Student: How does an antibody grip a mostly helical surface where small nonpolar patches lie among lysines, glutamates and other polar side chains? That is the problem posed by this site on a NIPSNAP family protein from Eubacteriaceae bacterium.

The target is: MVYEMRIYHIAAGKRKELENRFQNVTFSLLEKHGIEVCDYWLDEEGKTLCYICRFGDSAMRNGQWEAFKTDPEWKAAKAKSEEKGALVDKIESYVVMRPDYIRPLWKE

The starting antibody Fv is: VH: QVQLQQPGAELVMPGASVKLSCKASGYTFTHHNMHWVKQRPGEGLEWIGEIIPFIDLTNDNQKFKGKATLTVDKSSSTAYMQLSSLTSEDSAVYYCARDVYSARRSRAMDYWGQGTSVTVSS VL: DIQMTQSPSSLSASLGGKVTITCKASQDIFNNLAWYQHKPGKGPRLLIHYASNLAPGIPSRFSGSGSGRDYSFSISNLEPVDIATYYCLQRRGTYTFGAGTKLELK

Folding the sequences together gives this model.
Amino acid sequence: MVYEMRIYHIAAGKRKELENRFQNVTFSLLEKHGIEVCDYWLDEEGKTLCYICRFGDSAMRNGQWEAFKTDPEWKAAKAKSEEKGALVDKIESYVVMRPDYIRPLWKE
Amino acid sequence: QVQLQQPGAELVMPGASVKLSCKASGYTFTHHNMHWVKQRPGEGLEWIGEIIPFIDLTNDNQKFKGKATLTVDKSSSTAYMQLSSLTSEDSAVYYCARDVYSARRSRAMDYWGQGTSVTVSS
Amino acid sequence: DIQMTQSPSSLSASLGGKVTITCKASQDIFNNLAWYQHKPGKGPRLLIHYASNLAPGIPSRFSGSGSGRDYSFSISNLEPVDIATYYCLQRRGTYTFGAGTKLELK
Repeated sequence: MVYEMRIYHIAAGKRKELENRFQNVTFSLLEKHGIEVCDYWLDEEGKTLCYICRFGDSAMRNGQWEAFKTDPEWKAAKAKSEEKGALVDKIESYVVMRPDYIRPLWKE
Repeated sequence: QVQLQQPGAELVMPGASVKLSCKASGYTFTHHNMHWVKQRPGEGLEWIGEIIPFIDLTNDNQKFKGKATLTVDKSSSTAYMQLSSLTSEDSAVYYCARDVYSARRSRAMDYWGQGTSVTVSS
Repeated sequence: DIQMTQSPSSLSASLGGKVTITCKASQDIFNNLAWYQHKPGKGPRLLIHYASNLAPGIPSRFSGSGSGRDYSFSISNLEPVDIATYYCLQRRGTYTFGAGTKLELK
């Protein structure tokens, strides 16, 4: 099981557009490509959005992200939602592991 | 209260077009996708497509390509489906349905209209 | 496209009893499955989403389970109001309904 933490730095004034895209597009397309979201958060100031997702192994992670990025539905939604500028300034990604002493709160 | 209001019936001629409406109220229209579903007499439910109102973008069942066209009017909170080149195969009840967004990771059609019965006369 | 095989096509059961309906997907749908109740003259009603989560206001006598390709839906303590046709819906990628199960009481 491979886990990934993703941190989105939201472009100024684009919080609501990014949230709308996640709610109406991104979550459905992550599910379409088998990318399982474990949990999802917004910081209190609304400048940062983060989530944890998981994969069977590193090869699956690479393939599933490539399938998501090249999906025509995603490309169309990204292009349309960003006609007036990008919604995200930067995405950070960390492949992470669970230490042995931690029991997850979500069902594995 | 969430409501999706559809006209009860439409009688149309073969070869014509019809534009079905679905007026939404009780929620922020652009926060939810709208789906359209077909049911022929004595048959099950069939998904036609969805429209994403905030970006005016559709995801359509390829089976209905060229038959059904989905649009929205954000100012009136109304979704539309136009059916073209009508035949007897298009005689059915047509539902609109709103997505519920899930705080966790799931979407489902939580509120449905009562359906519009389209009859294509021979 | 993902095909859904729903079984059985019809059921007859007694008041207070339990019924189980199954849906099998042609490929893994990662719990992206919902169950709907449909009565004549009304729009369908969402019962269960994400395979096992009860929709708001749905009694606990309705339940769903499964994973991968194989999913089940059950109604316990059957009531006359449960007479309806039931559908599964997969929503991975596109959207596909099962063929439906008509429930009648004996």

Tutor: It has to cover those patches while accommodating the charges and hydrogen bonds around them. Every structure here is a computed model and every outcome a prediction, with nothing measured. Numbering is sequential along each chain; H: and L: mark the antibody's heavy and light chains, and unprefixed residues are the target's. Each variant is compared with the baseline, the best design so far.

Student: What happens with H:F54E/H:L57F/L:N32A?

Tutor: It comes out far behind in the prediction. Originally H:F54 rests against N20 and R21, H:L57 against A76 and A77, and L:N32 against E31. The variant has no reliable modeled placement, and its swaps cannot be judged separately.

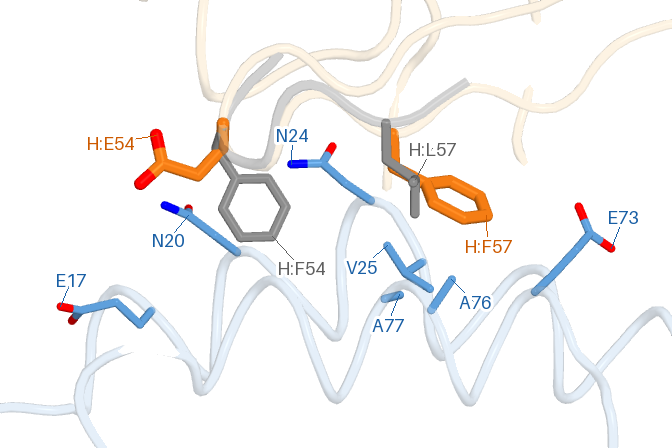
H:F54E and H:L57F overlaid on the baseline pose near N20, A76 and A77, with old side chains gray, new ones orange and target residues blue. Each close-up shows one of several predicted models, with close polar atoms joined by dashes; a bond that most other predictions lack is treated as absent in the text.

Student: And H:F54R alone?

Tutor: It is predicted to bind much more weakly. Arginine replaces the ring lying against N20 and R21 with a flexible cation. Lost packing and repulsion from R21 are plausible causes, though the complex is too uncertain to show new contacts.

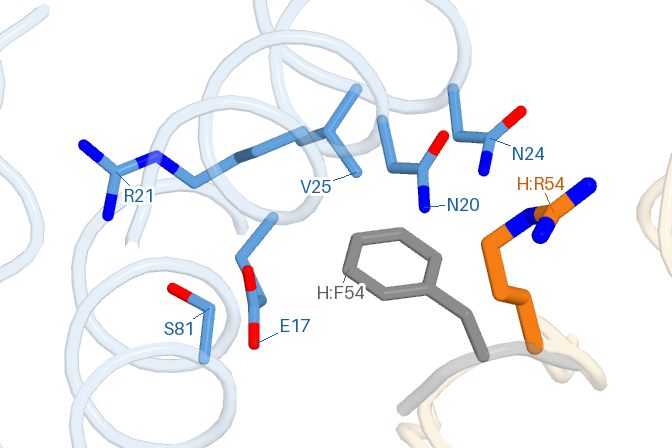
H:F54R with E17, N20, R21 and N24.

Student: What about H:F54E/H:R105S/L:R92A?

Tutor: This combination is expected to hurt badly. Besides the ring, it removes the L:R92 side chain, which lies along K32 and hydrogen-bonds to its backbone, and that of H:R105, which only grazes E31, V37 and C38. No dependable pose emerges, so the blame remains unassigned.

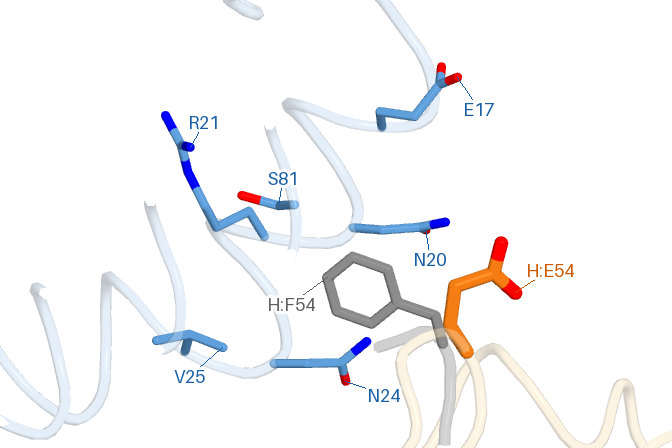
H:F54E superimposed on the baseline pose beside N20, R21 and V25.

Student: How does L:N32T fare?

Tutor: It is predicted to improve binding and becomes the baseline. Both asparagine and threonine sit against E31. The branched threonine may fit there with less freedom to move, but the contacts themselves do not explain the gain.

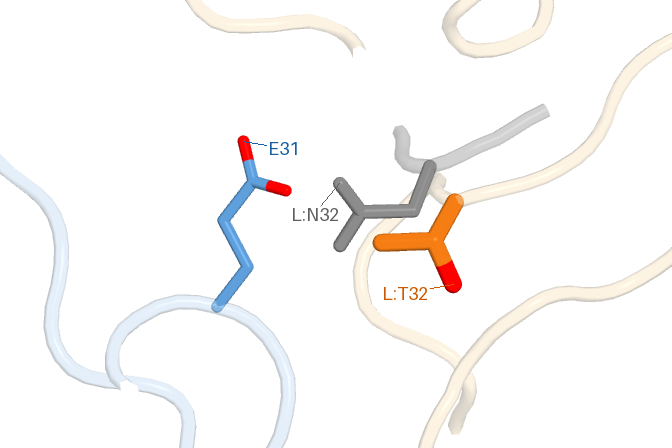
L:N32T beside E31.

Student: What does H:S106H do?

Tutor: It comes out behind in the prediction. Serine and histidine each just brush E31, and H:R107 picks up packing against S28. The larger ring may suit the loop less well, although no lost contact accounts for the result.

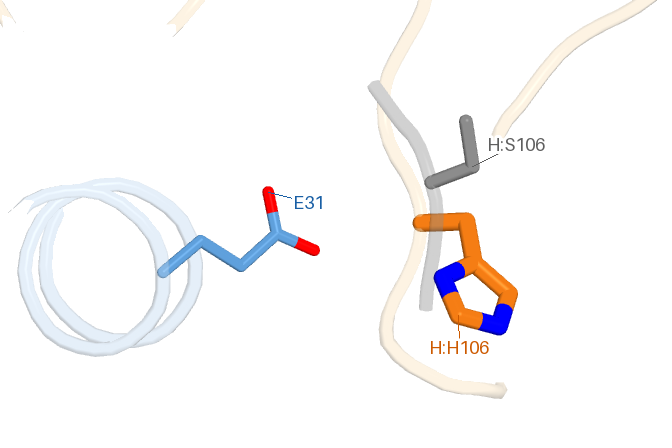
H:S106H near E31.

Student: And H:I55K?

Tutor: That swap is predicted to impair binding severely. Isoleucine nestles against A77, K80 and S81, whereas the lysine variant cannot be placed with confidence. A likely reason is that it trades compact nonpolar packing for a positive charge next to K80.

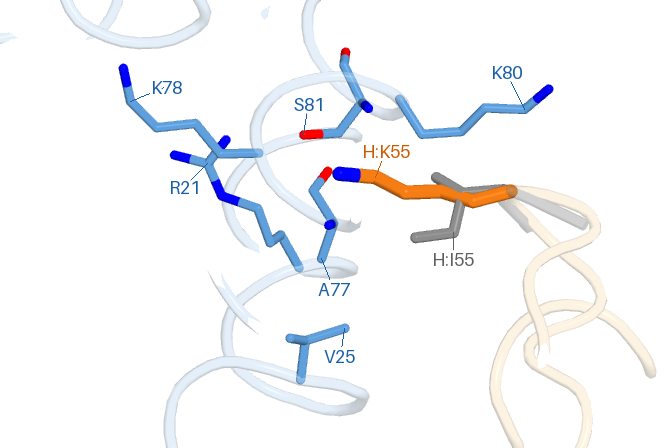
H:I55K overlaid on the baseline pose among R21, A77, K80 and S81.

Student: What comes of H:H31D/H:D56Q/H:R104W?

Tutor: This variant is predicted to bind more tightly, and all three swaps carry forward. Where H:H31 only skims N20 and N24, H:D31 forms a salt bridge with K16 and uses its backbone to hydrogen-bond to N24. H:D56 and H:R104 have marginal contact with K80 and K107, respectively, and neither replacement has a steady partner in this model. H:L57 also gains contact with K80. The new charge pair is an appealing explanation, but no swap is isolated here.

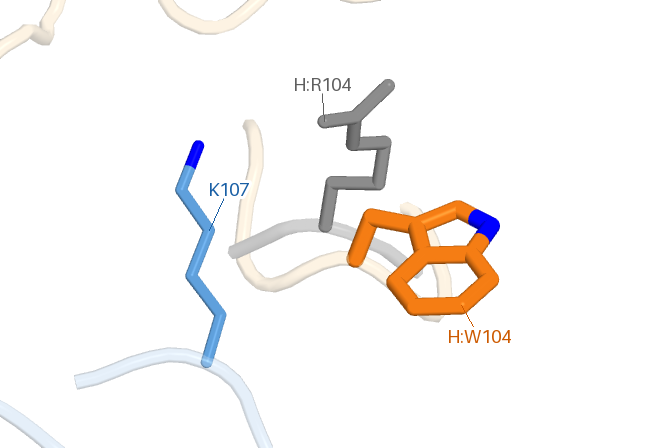
H:R104W with K107.

Student: How does H:L57V compare with that baseline?

Tutor: It is expected to hurt. Leucine spans A76 and K80, while valine keeps only K80. Being one carbon shorter, it probably cannot reach across this part of the helix.

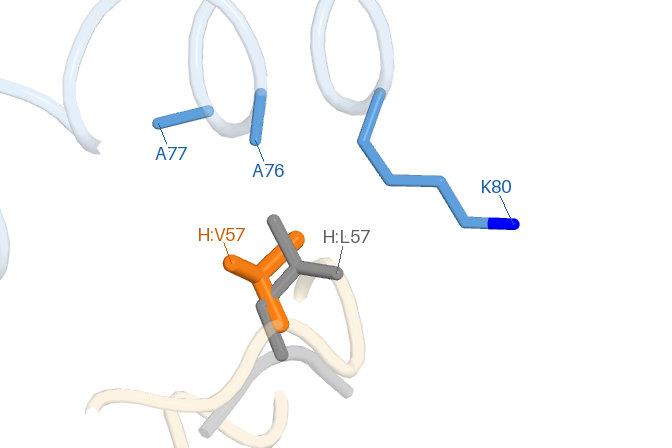
H:L57V beside A76, A77 and K80.

Student: What about H:R105Y?

Tutor: Weaker binding is predicted. In this baseline H:R105 hydrogen-bonds to the backbone of C38; tyrosine loses that bond and scarcely meets E31. Arginine's long, flexible arm seems better able to deliver a donor to the target's strand.

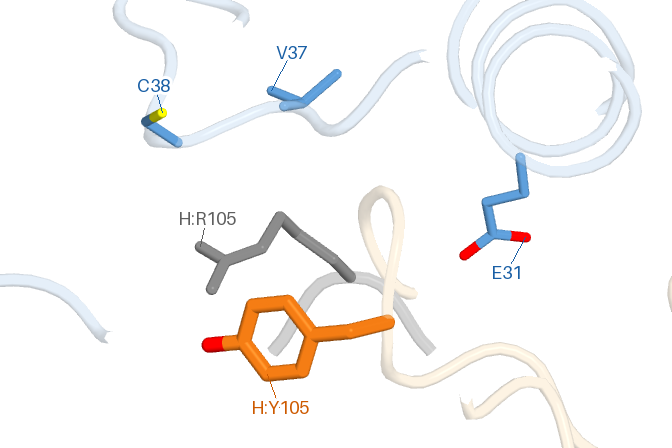
H:R105Y with E31, V37 and C38.

Student: And H:L57F by itself?

Tutor: The prediction puts it far behind. Phenylalanine keeps A76 but exchanges K80 for E73, and elsewhere H:Y101 loses its packing against F27. The broad, rigid ring may sit poorly on the helix and disturb the wider interface.

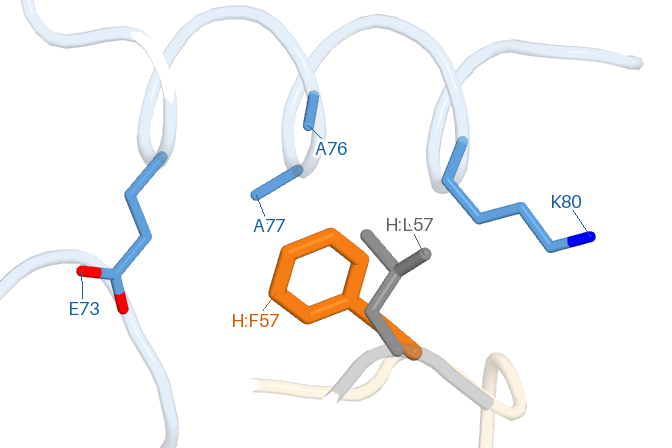
H:L57F among E73, A76, A77 and K80.

Student: What is the effect of H:Y101N?

Tutor: Predicted binding is about the same, so the baseline stays. Tyrosine lies against Q23 and F27, while asparagine makes only glancing contact with Q23 and N24. Apparently this ring's packing adds little overall, a reminder that a visible contact need not be an important one.

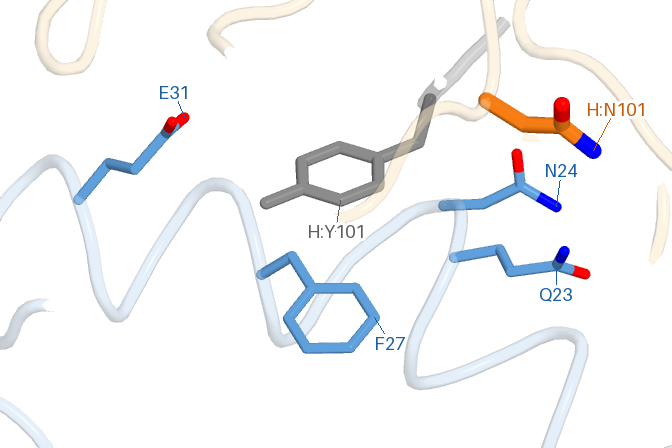
H:Y101N near Q23, N24 and F27.

Student: How about H:L57M?

Tutor: It comes out roughly level in the prediction, and leucine is retained. Methionine keeps A76 and K80 and adds A77, while H:Y101 loses F27. Taken with valine and phenylalanine, this suggests the position needs a nonpolar chain both long and adaptable enough to span A76 and K80.

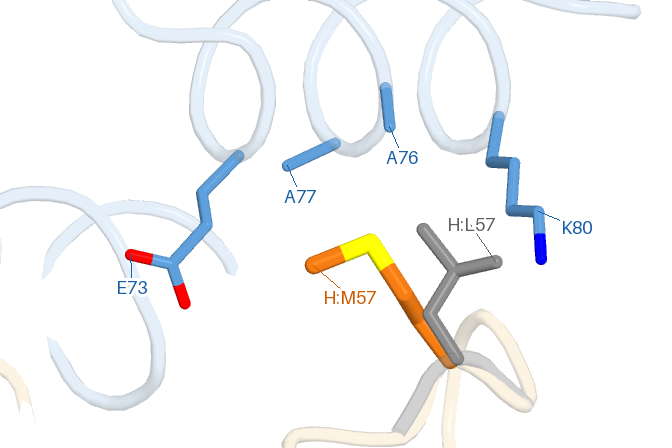
H:L57M alongside A76, A77 and K80.

Student: What happens with H:Q56D?

Tutor: Restoring the aspartate is expected to help, and this becomes the baseline. Neither residue holds a steady target contact, and H:Y101 loses F27, so the contacts offer no direct explanation. A negative charge might suit the lysine-rich surroundings or influence the loop's shape. The earlier triple swap therefore probably owes its gain to H:H31D, H:R104W or both.

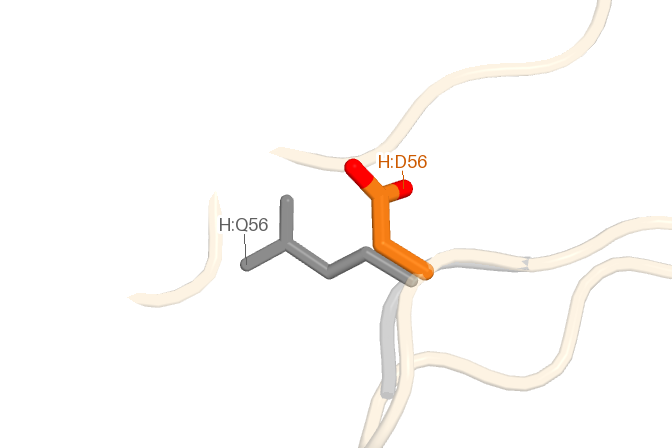
H:Q56D, with no target residue close enough to be drawn.

Student: And L:F30Q?

Tutor: It is predicted to impair binding. Phenylalanine covers G34, where the absence of a side chain can let a flat ring approach the backbone. Glutamine only grazes E31 and G34. Although H:Y101 regains F27, H:W104 loses the packing against D39 and Y40 that it has in this baseline, so the cost may extend beyond the swapped position.

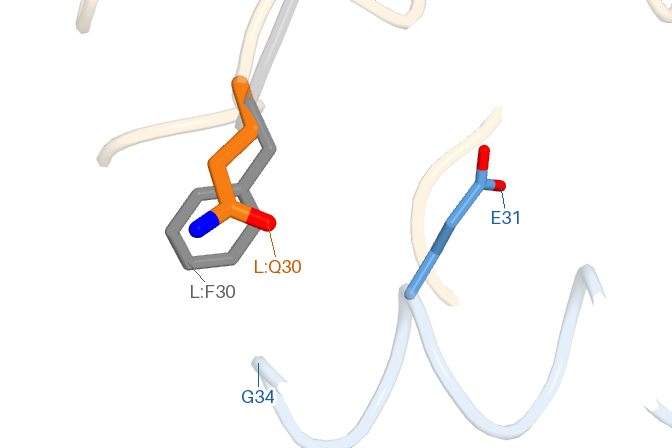
L:F30Q beside E31 and G34.

Student: What does H:N33S/H:W104R/L:R92A do?

Tutor: Much weaker binding is predicted. H:N33 packs against N24 and hydrogen-bonds to its backbone; serine is left with a bond from its own backbone to N24. H:W104 covers F27, V37, D39 and Y40, whereas arginine hardly reaches K107. Alanine gives up the hydrogen bond and most of the contact between L:R92 and K32.

The neighbors shift too: H:I52 moves from V25 to N24, H:Y101 from Q23 to F27, and the H:R107 hydrogen bond from the backbone of Q23 to that of N24. Any of the three swaps could contribute to the decline.

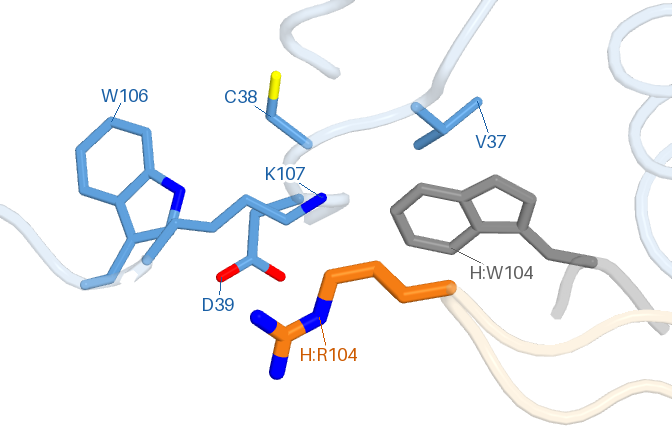
H:W104R near V37, D39 and K107, with the baseline binder laid onto the variant's pose.

Student: What about H:F54E on its own?

Tutor: It falls far behind in the prediction. The ring against N20 and R21 is gone, and no trustworthy pose remains. Glutamate might seem a natural partner for R21, yet both charges tried here fare badly, suggesting that the ring's nonpolar surface is what matters. This swap could also suffice to explain both earlier combinations containing it.

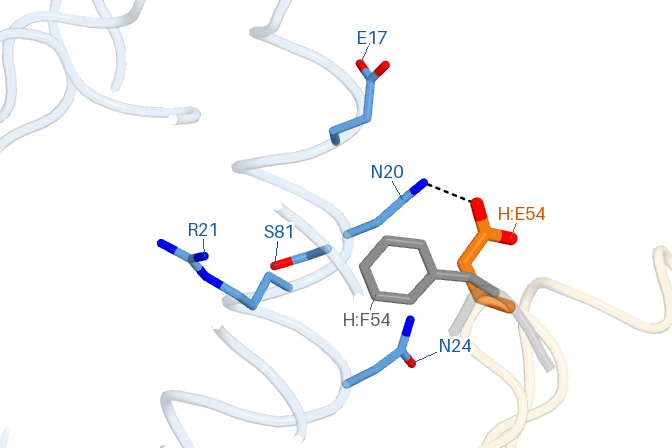
H:F54E with E17, N20, R21 and N24.

Student: How does L:T32Q fare?

Tutor: It is expected to hurt. Glutamine still sits against E31, but H:W104 loses F27, V37 and D39, even as H:Y101 regains F27 and H:R107 adds a hydrogen bond to N24. Threonine outranks both amides here, perhaps because its compact shape lets neighboring loops settle better.

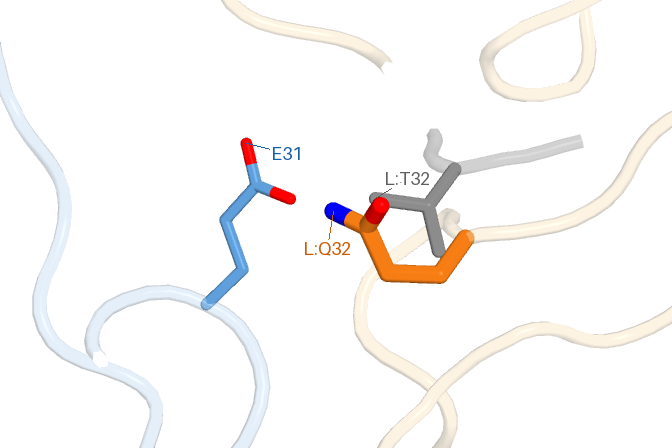
L:T32Q next to E31.

Student: Which design is best overall?

Tutor: It is the one carrying H:H31D/H:R104W/L:N32T, with H:D56 as it is at the start. It comes out far ahead of the starting design in the prediction, although confidence in its modeled interface is moderate.

Its sequence is: VH: QVQLQQPGAELVMPGASVKLSCKASGYTFTDHNMHWVKQRPGEGLEWIGEIIPFIDLTNDNQKFKGKATLTVDKSSSTAYMQLSSLTSEDSAVYYCARDVYSAWRSRAMDYWGQGTSVTVSS VL: DIQMTQSPSSLSASLGGKVTITCKASQDIFNTLAWYQHKPGKGPRLLIHYASNLAPGIPSRFSGSGSGRDYSFSISNLEPVDIATYYCLQRRGTYTFGAGTKLELK

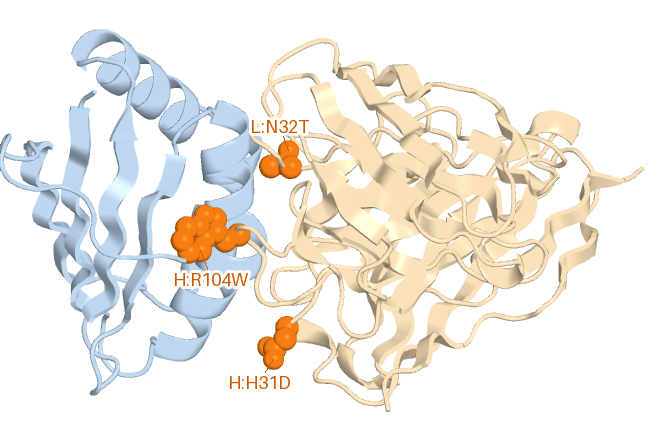
The whole final complex, with the target pale blue, the binder pale orange and side chains that differ from the start as orange spheres.

Student: So what does this target want from a binder?

Tutor: The predictions favor nonpolar packing from the second heavy-chain binding loop onto the helices: an aromatic H:F54 against N20 and R21, an aliphatic H:I55 against A77, K80 and S81, and H:L57, or methionine there, spanning A76 and K80. They also favor the L:F30 ring over G34, compact L:T32 beside E31, and acidic H:D56 despite its lack of a steady partner. H:R105 is preferred to tyrosine and pairs with E108 in the final model.

Support for H:D31 and H:N33 at N24, H:W104 across F27, V37, D39 and Y40, and L:R92 at K32 comes only from combined swaps, and the H:D31 salt bridge to K16 is absent from the final model. L:R91 pairs with E31 and H:R107 bonds to Q23 and S28, but neither is varied.

Above all, the predictions argue against either charge replacing H:F54, lysine replacing H:I55, and phenylalanine replacing H:L57. Shortening H:L57 to valine or enlarging H:S106 to histidine carries a smaller predicted cost. Even on this charge-rich surface, the favored design keeps well-fitted nonpolar side chains against the helices.